Sixteen would be a count worth avoiding, so here is simply a minibinder and its target

The target is a DUF5655 domain-containing protein from Micrococcaceae, and the sequence used here may be a single domain of it.

Target sequence: MSWTVDRFFAGSPEALEVYREVSRIASSFGNVEERASKSQVSFRRRRGFAFLWRPGAYVRSEVPVVLSLALPYEAASPRFKQIAHPSPGMWMHHLEITDAGQVDATVAAWMRQAFDFAA

Starting binder: QSKIAIYKFLFAIMYLDFYMGDGSNEEDIKYIIKYFSKQLKKLKKEMSKKELRELFKIAIKILD

Co-folded model of the target and the binder:
Amino acid sequence: MSWTVDRFFAGSPEALEVYREVSRIASSFGNVEERASKSQVSFRRRRGFAFLWRPGAYVRSEVPVVLSLALPYEAASPRFKQIAHPSPGMWMHHLEITDAGQVDATVAAWMRQAFDFAA
Amino acid sequence: QSKIAIYKFLFAIMYLDFYMGDGSNEEDIKYIIKYFSKQLKKLKKEMSKKELRELFKIAIKILD
Repeated sequence: MSWTVDRFFAGSPEALEVYREVSRIASSFGNVEERASKSQVSFRRRRGFAFLWRPGAYVRSEVPVVLSLALPYEAASPRFKQIAHPSPGMWMHHLEITDAGQVDATVAAWMRQAFDFAA
Repeated sequence: QSKIAIYKFLFAIMYLDFYMGDGSNEEDIKYIIKYFSKQLKKLKKEMSKKELRELFKIAIKILD
């Protein structure tokens, strides 16, 4: 079954607006592939470095979207809801985002680092 | 609490779904399985059997 960004974000204008800002930033890095599936929209180089997903699709949640970033270190910031260490050398950072204004220069810097890590 | 564990579980399922759809790094699959097992063990301590059944229905929906 084919998924598009529009299909993935259907029913959530808030999540779509966050996607647009995340996509704008990721596209500015160059050579980024976007892929939509039933579970996520991923931003990819050699591998995925940033992922958007909607907790409200699965559980009761008022959070429109989560941005997950694969970094080679554990970032020190209270903004992350969760940080997971699922494999050696990679920490997955989960950032709950409620509006596009929260996709700021700090987030862009983390996205750039995740992009560099995916080289 | 159980919402944090649910987030970690959902991420593990989505990471597995990402692997299955992309066909990339097979070496990560053993780490993903280990991580998934760890989150499931934690959820078993924190959730009722009814809640776990509903969570597994969600996982099947993601992977299907």

The structures and outcomes are all computed predictions, so they may be mistaken.

The starting design is a 64-residue minibinder with three helices. Helix 1 makes most of the contacts, lying across the target's strands and neighbouring loops. Along it, Y7 meets the target's P55 and K81 and hydrogen bonds to E96, L10 rests against W53, Y58 and V59, and F11 touches H94. Further on, the binder's M14 reaches the target's W53, Y15 meets P86 and M90, D17 hydrogen bonds to S39, and F18 lies against R44, G48 and F51.

In the following loop, the binder's D22 forms a salt bridge with the target's R44. Helix 2 sets Y31 and Y35 against the target stretch from A84 to P88, while helix 3 brings I58 and I62 to the target's Y58. Each candidate below is compared with the parent sequence, meaning the best design up to that point, and every replacement is in the binder.

The first candidate carries I4Q, near the start of helix 1, and the modelled interface improves. The isoleucine only grazes the target's Q82, and the glutamine has no lasting contact. A polar side chain may simply suit this exposed spot better. Nearby, the binder's F11 gains the target's K81, F18 gains W53 and D17 adds a backbone hydrogen bond to Q40, although Y7 and M14 each lose a contact. I4Q enters the parent sequence.

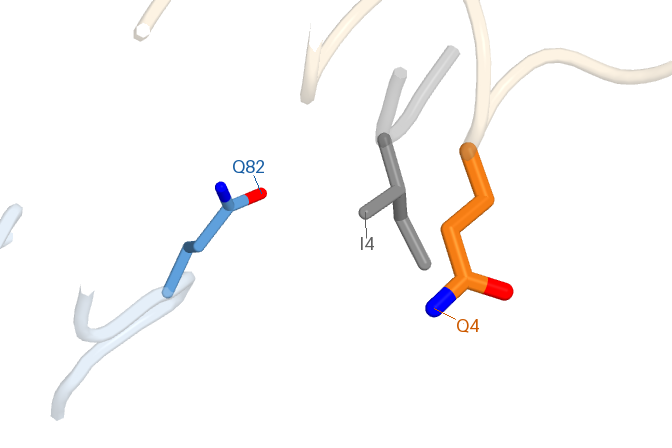
I4Q beside the target's Q82, with the old side chain in gray, the new one in orange and target residues in blue. Each close-up shows one of several predicted models, with close polar atoms joined by dashes; a bond that most other predictions lack is treated as absent in the text.

With Y15L, in the middle of helix 1, the modelled interface improves again. Tyrosine touches the target's P86, M90 and M92, while leucine keeps P86 and M92 and lets go of M90. The smaller, nonpolar side chain plausibly fits this proline and methionine surface more comfortably. The binder's K61 also gains a backbone hydrogen bond to the target's K38. Y15L is kept.

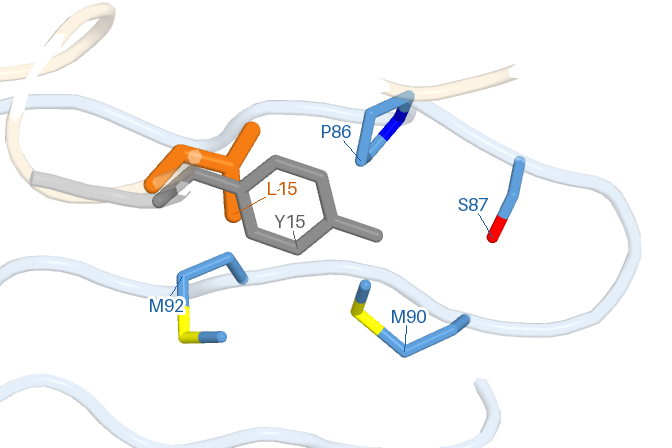
Y15L with the target's P86, S87, M90 and M92.

The next candidate combines F11I in helix 1, D22A in the loop and I58K in helix 3. The modelled interface deteriorates sharply, and the binder can no longer be placed reliably. In the parent sequence, F11 sits among the target's W53, K81, Q82 and H94, D22 pairs with R44, and I58 leans on Y58. Removing an aromatic ring, erasing a salt bridge and putting a charge at a hydrophobic contact could each hurt, and this candidate cannot separate them. All are discarded.

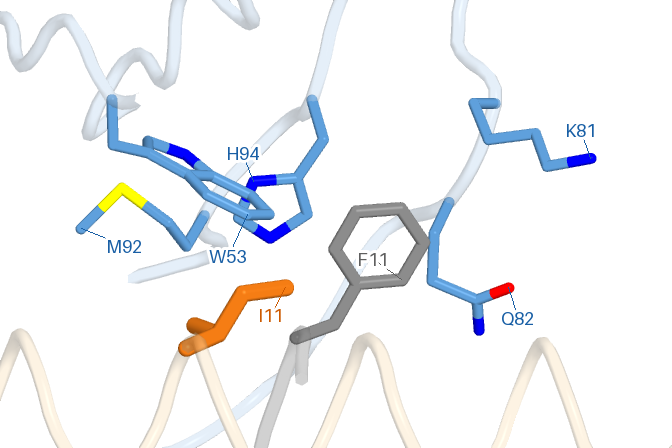
F11I with the target's W53, K81, Q82, M92 and H94.

On its own, I58Q makes the modelled interface deteriorate. Glutamine still reaches the target's Y58, as isoleucine does, so the difference probably lies in the quality of the contact: a polar amide is a poorer cover for an aromatic ring than a branched hydrocarbon. Isoleucine stays.

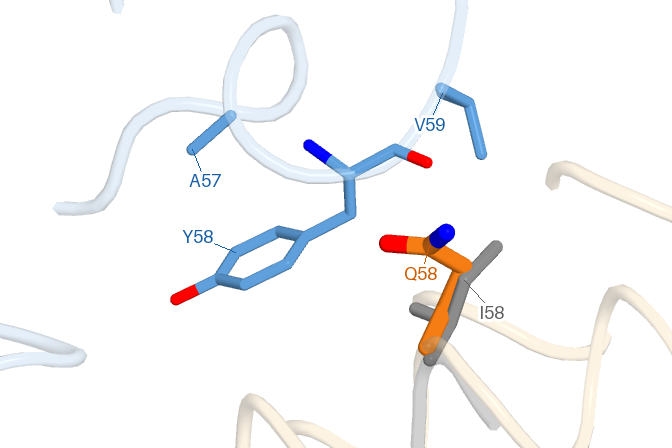
I58Q with the target's A57, Y58 and V59.

Y31F, in helix 2, leaves the modelled interface essentially unchanged. Either ring rests against the target's S87 and P88, which suggests that the tyrosine hydroxyl adds little here. The parent sequence retains Y31.

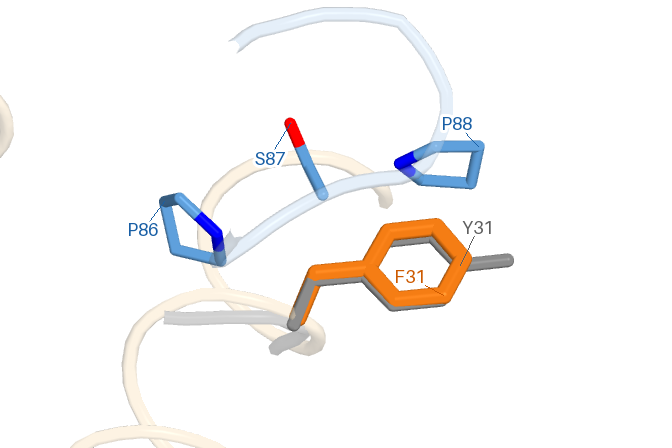
Y31F next to the target's P86, S87 and P88.

When F18S is introduced toward the end of helix 1, the modelled interface deteriorates. Phenylalanine spans the target's Q40, F51, W53, S68 and M92. Serine keeps F51 and makes a hydrogen bond to Q40, but cannot reach the rest, and the binder's D17 loses its backbone bond to Q40. The new polar contact apparently does not repay the loss of a large ring on this partly aromatic surface, and F18 remains.

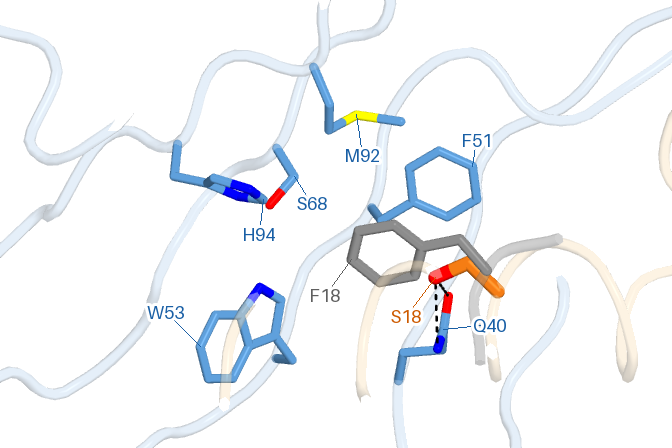
F18S with the target's Q40, F51, W53, S68, M92 and H94.

Q4D revisits the start of helix 1, and the modelled interface holds steady. Neither glutamine nor aspartate engages the target persistently, consistent with an exposed position that accepts different polar residues. Q4 stays in place.

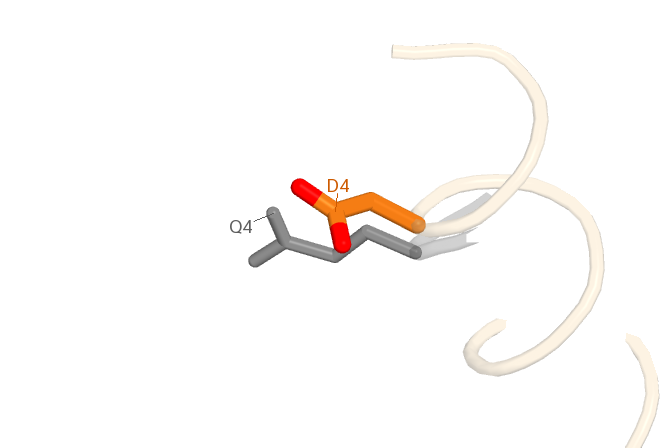
Q4D, with no target residue near enough to be drawn.

The modelled interface is also about the same with Y19L, late in helix 1. Tyrosine touches the target's M90 and M92, whereas leucine reaches only M90, and the backbone bond from the binder's D17 to the target's Q40 disappears. Those losses seem tolerable in this parent sequence, but the replacement brings no advantage and is not adopted.

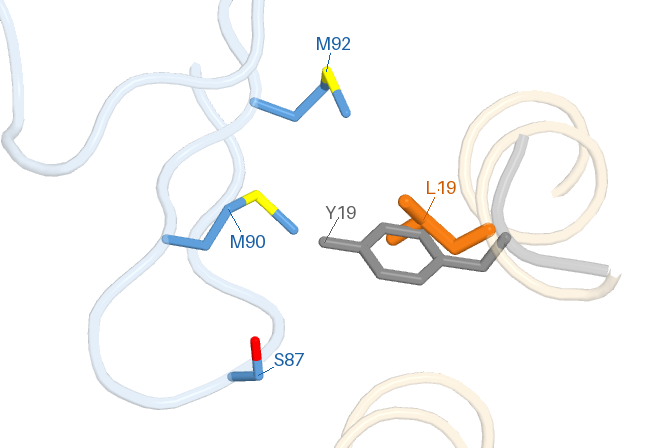
Y19L with the target's S87, M90 and M92.

A candidate joining F11M, Y31M and D64Q, the last at the binder's C-terminus, makes no real difference to the modelled interface. M11 preserves the phenylalanine's contacts with the target's W53, K81, Q82 and H94, and M31 preserves the tyrosine's with S87 and P88. Residue 64 only brushes the target's K38 in either form. Methionine, long and flexible, seems able to stand in for a ring at both sites. The parent sequence is unchanged.

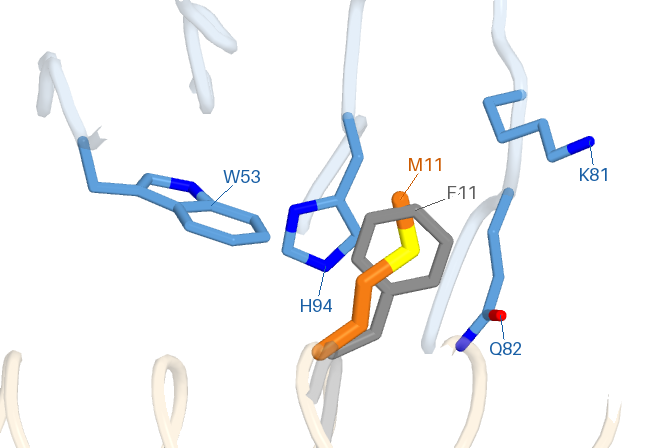
F11M among the target's W53, K81, Q82 and H94.

Next come Y7F in helix 1 and D28Y and E46V in helix 2, and together they improve the modelled interface. F7 touches the target's V59 just as tyrosine does, and residue 46 stays clear of the target. At position 28, aspartate has no stable partner, but tyrosine reaches the target's R47 and M90. The binder's N25 also meets R47, while Y19 gains F51 and a hydrogen bond to the backbone of G48. This wider footprint is a plausible explanation, though no single replacement can be credited. All three are carried forward.

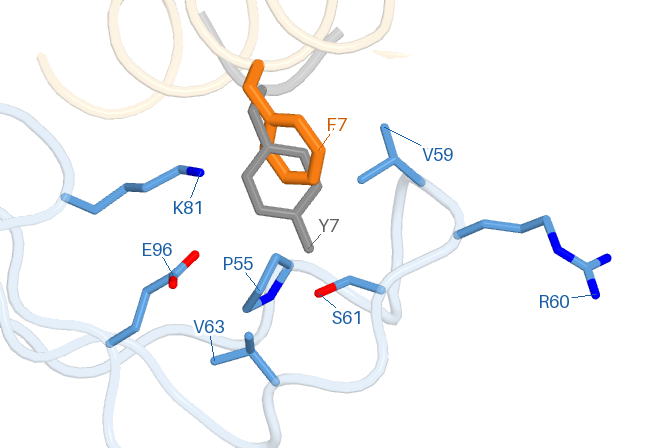
Y7F with the target's P55, V59, R60, S61, V63, K81 and E96.

Pairing L10I in helix 1 with G21E in the loop causes the modelled interface to deteriorate badly. Leucine nestles among the target's W53, P55, Y58 and V59, but isoleucine holds only Y58, and the binder's I6 loses V59 too. Branching closer to the backbone may be the wrong shape for this patch. Residue 21 has no regular target contact either way, yet losing glycine could strain the loop, so the cause remains shared or uncertain. Neither is kept.

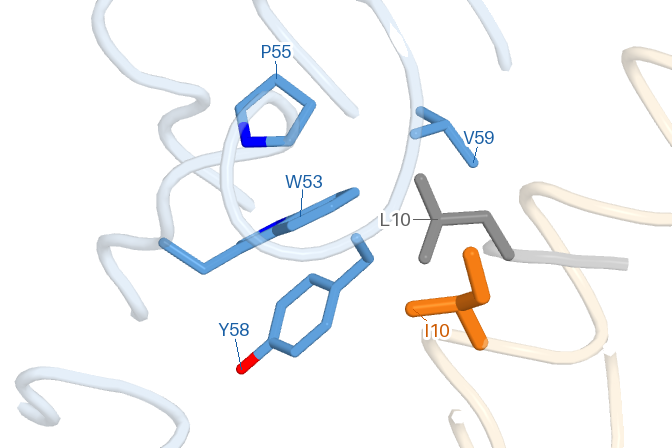
L10I with the target's W53, P55, Y58 and V59.

K3E and K8A, both early in helix 1, also bring a large deterioration in the modelled interface. Their own contacts do not explain it: residue 3 stays away from the target, and residue 8 only skims the target's Q82 before and after. Elsewhere, the binder's I6 loses the target's V59 and L10 loses P55, while F7 gains K81, hinting that this end of the helix sits differently. The pair is dropped.

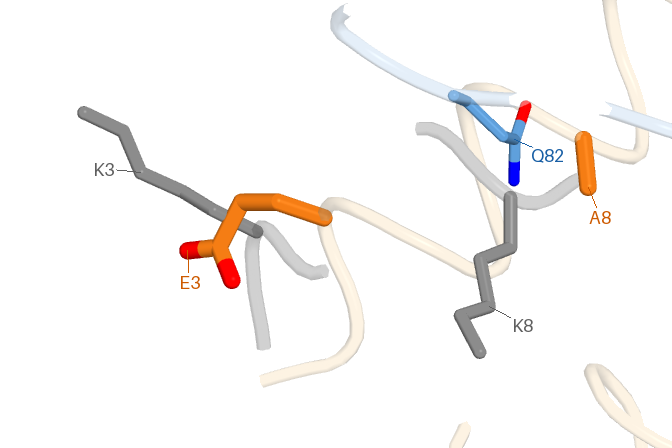
K8A and K3E, shown with the target's Q82.

F11I now appears by itself, and the modelled interface deteriorates. Isoleucine keeps the target's W53 and H94 but gives up K81 and Q82. The binder's F7 takes over those partners, while I6 and F7 lose the target's V59 and L10 loses P55. Since methionine preserved the phenylalanine's contacts earlier, position 11 seems to need reach more than aromaticity. F11 is retained.

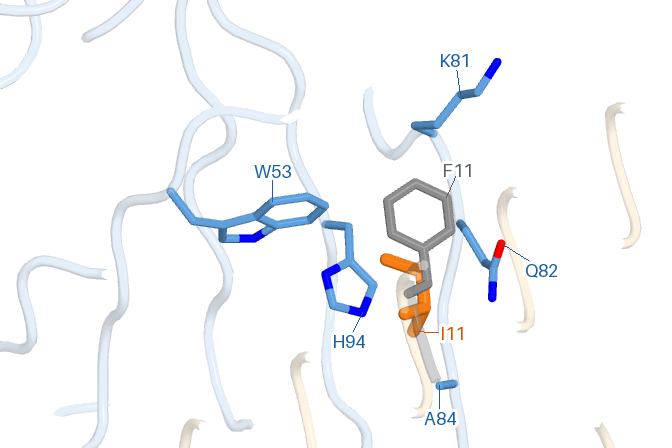
F11I with the target's W53, K81, Q82, A84 and H94.

With I6K in helix 1 and I58Q in helix 3, the modelled interface deteriorates severely, leaving no trustworthy placement of the binder. The original isoleucines cover the target's neighbouring V59 and Y58, respectively. I58Q was already unfavorable alone, and a lysine at position 6 may compound that by making the same hydrophobic contact area still more polar. Both isoleucines stay.

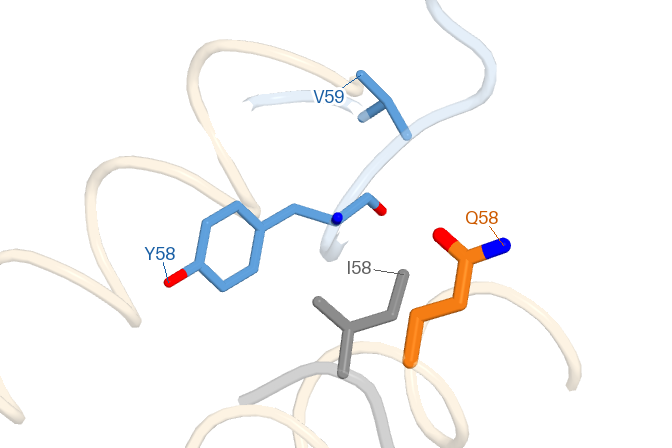
I58Q beside the target's Y58 and V59.

K8A returns alongside I32T in helix 2, and the modelled interface improves. Residue 8 still only skims the target's Q82, and threonine makes lighter contact with P86 than isoleucine does. The binder shifts its pose: F7 leaves the target's V59 and gains W53, P55 and V66, while F11 releases K81 and Q82. A smaller residue 32 may allow this reseating, but neither replacement is tested alone. The result also casts suspicion on K3E in the earlier pairing, without proving it responsible. K8A and I32T join the parent sequence.

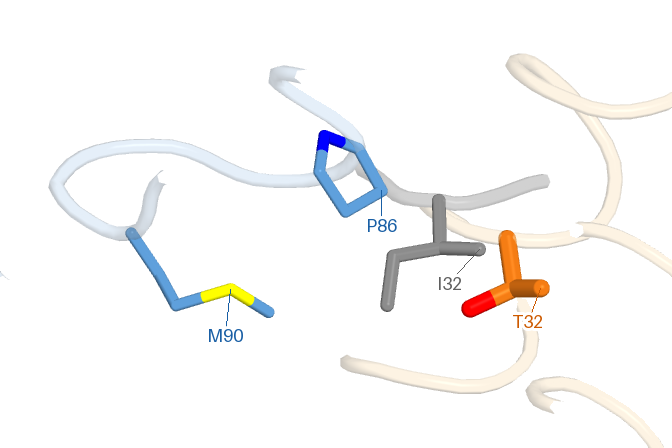
I32T with the target's P86 and M90.

Combining D17Y in helix 1 with Y28R in helix 2 makes the modelled interface deteriorate drastically, and no dependable bound arrangement emerges. In the parent sequence, D17 hydrogen bonds to the target's S39 and Y28 lies against R47. A bulky tyrosine may disrupt the former, and arginine would bring like charges together at the latter. Either could be responsible, and both are set aside.

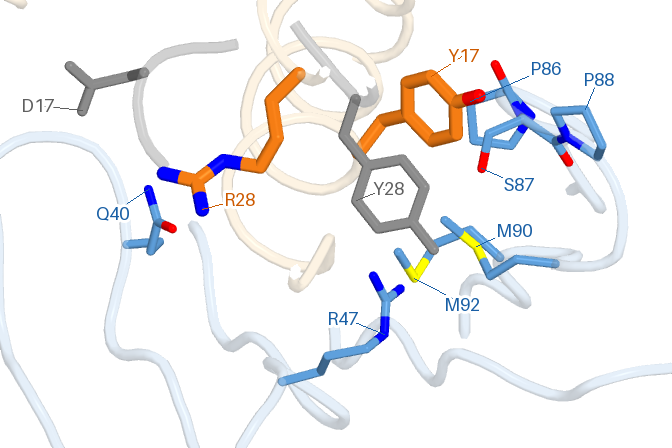
D17Y and Y28R laid onto the earlier design's pose, with the target's Q40, R47, P86, S87, P88, M90 and M92.

The best design overall therefore carries I4Q, Y7F, K8A, Y15L, D28Y, I32T and E46V. Its interface is predicted with confidence and is much better in the model than that of the starting design.

Final binder: QSKQAIFAFLFAIMLLDFYMGDGSNEEYIKYTIKYFSKQLKKLKKVMSKKELRELFKIAIKILD

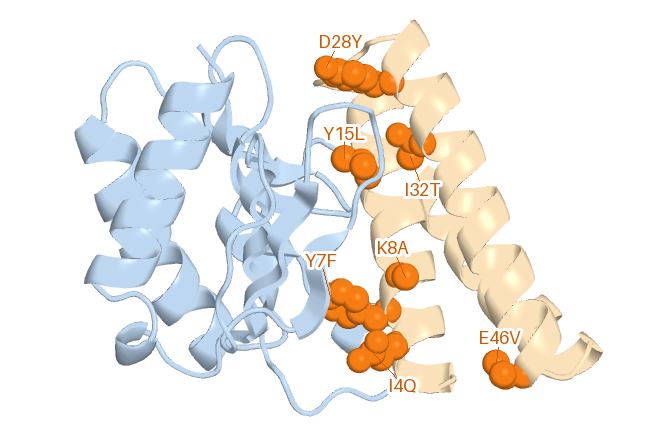
The whole final complex, with the target in pale blue, the binder in pale orange and side chains that differ from the start as orange spheres.

For this target, the predictions favor a hydrophobic helix face laid over W53 and its neighbours. The binder's F7, L10, F11, M14 and F18 carry that face. Position 11 does best with a long nonpolar side chain such as phenylalanine or methionine, and position 18 prefers a large ring to serine. Leucine is favored over tyrosine at 15 and, on less direct evidence, over isoleucine at 10.

Around this core, the models favor nonpolar cover for the target's Y58 from the binder's I58 and I62, and a ring or methionine at position 31 against the target's P88. The best design also places Y28 against the target's R47, D17 at S39 and D22 in a salt bridge, now with R35, though none of these is tested in isolation. Exposed position 4 is better polar. What the predictions discourage is shortening the side chains at 11 and 18, making position 58 polar and, judging from combined replacements, adding positive charge near the target's Y58, V59 or R47.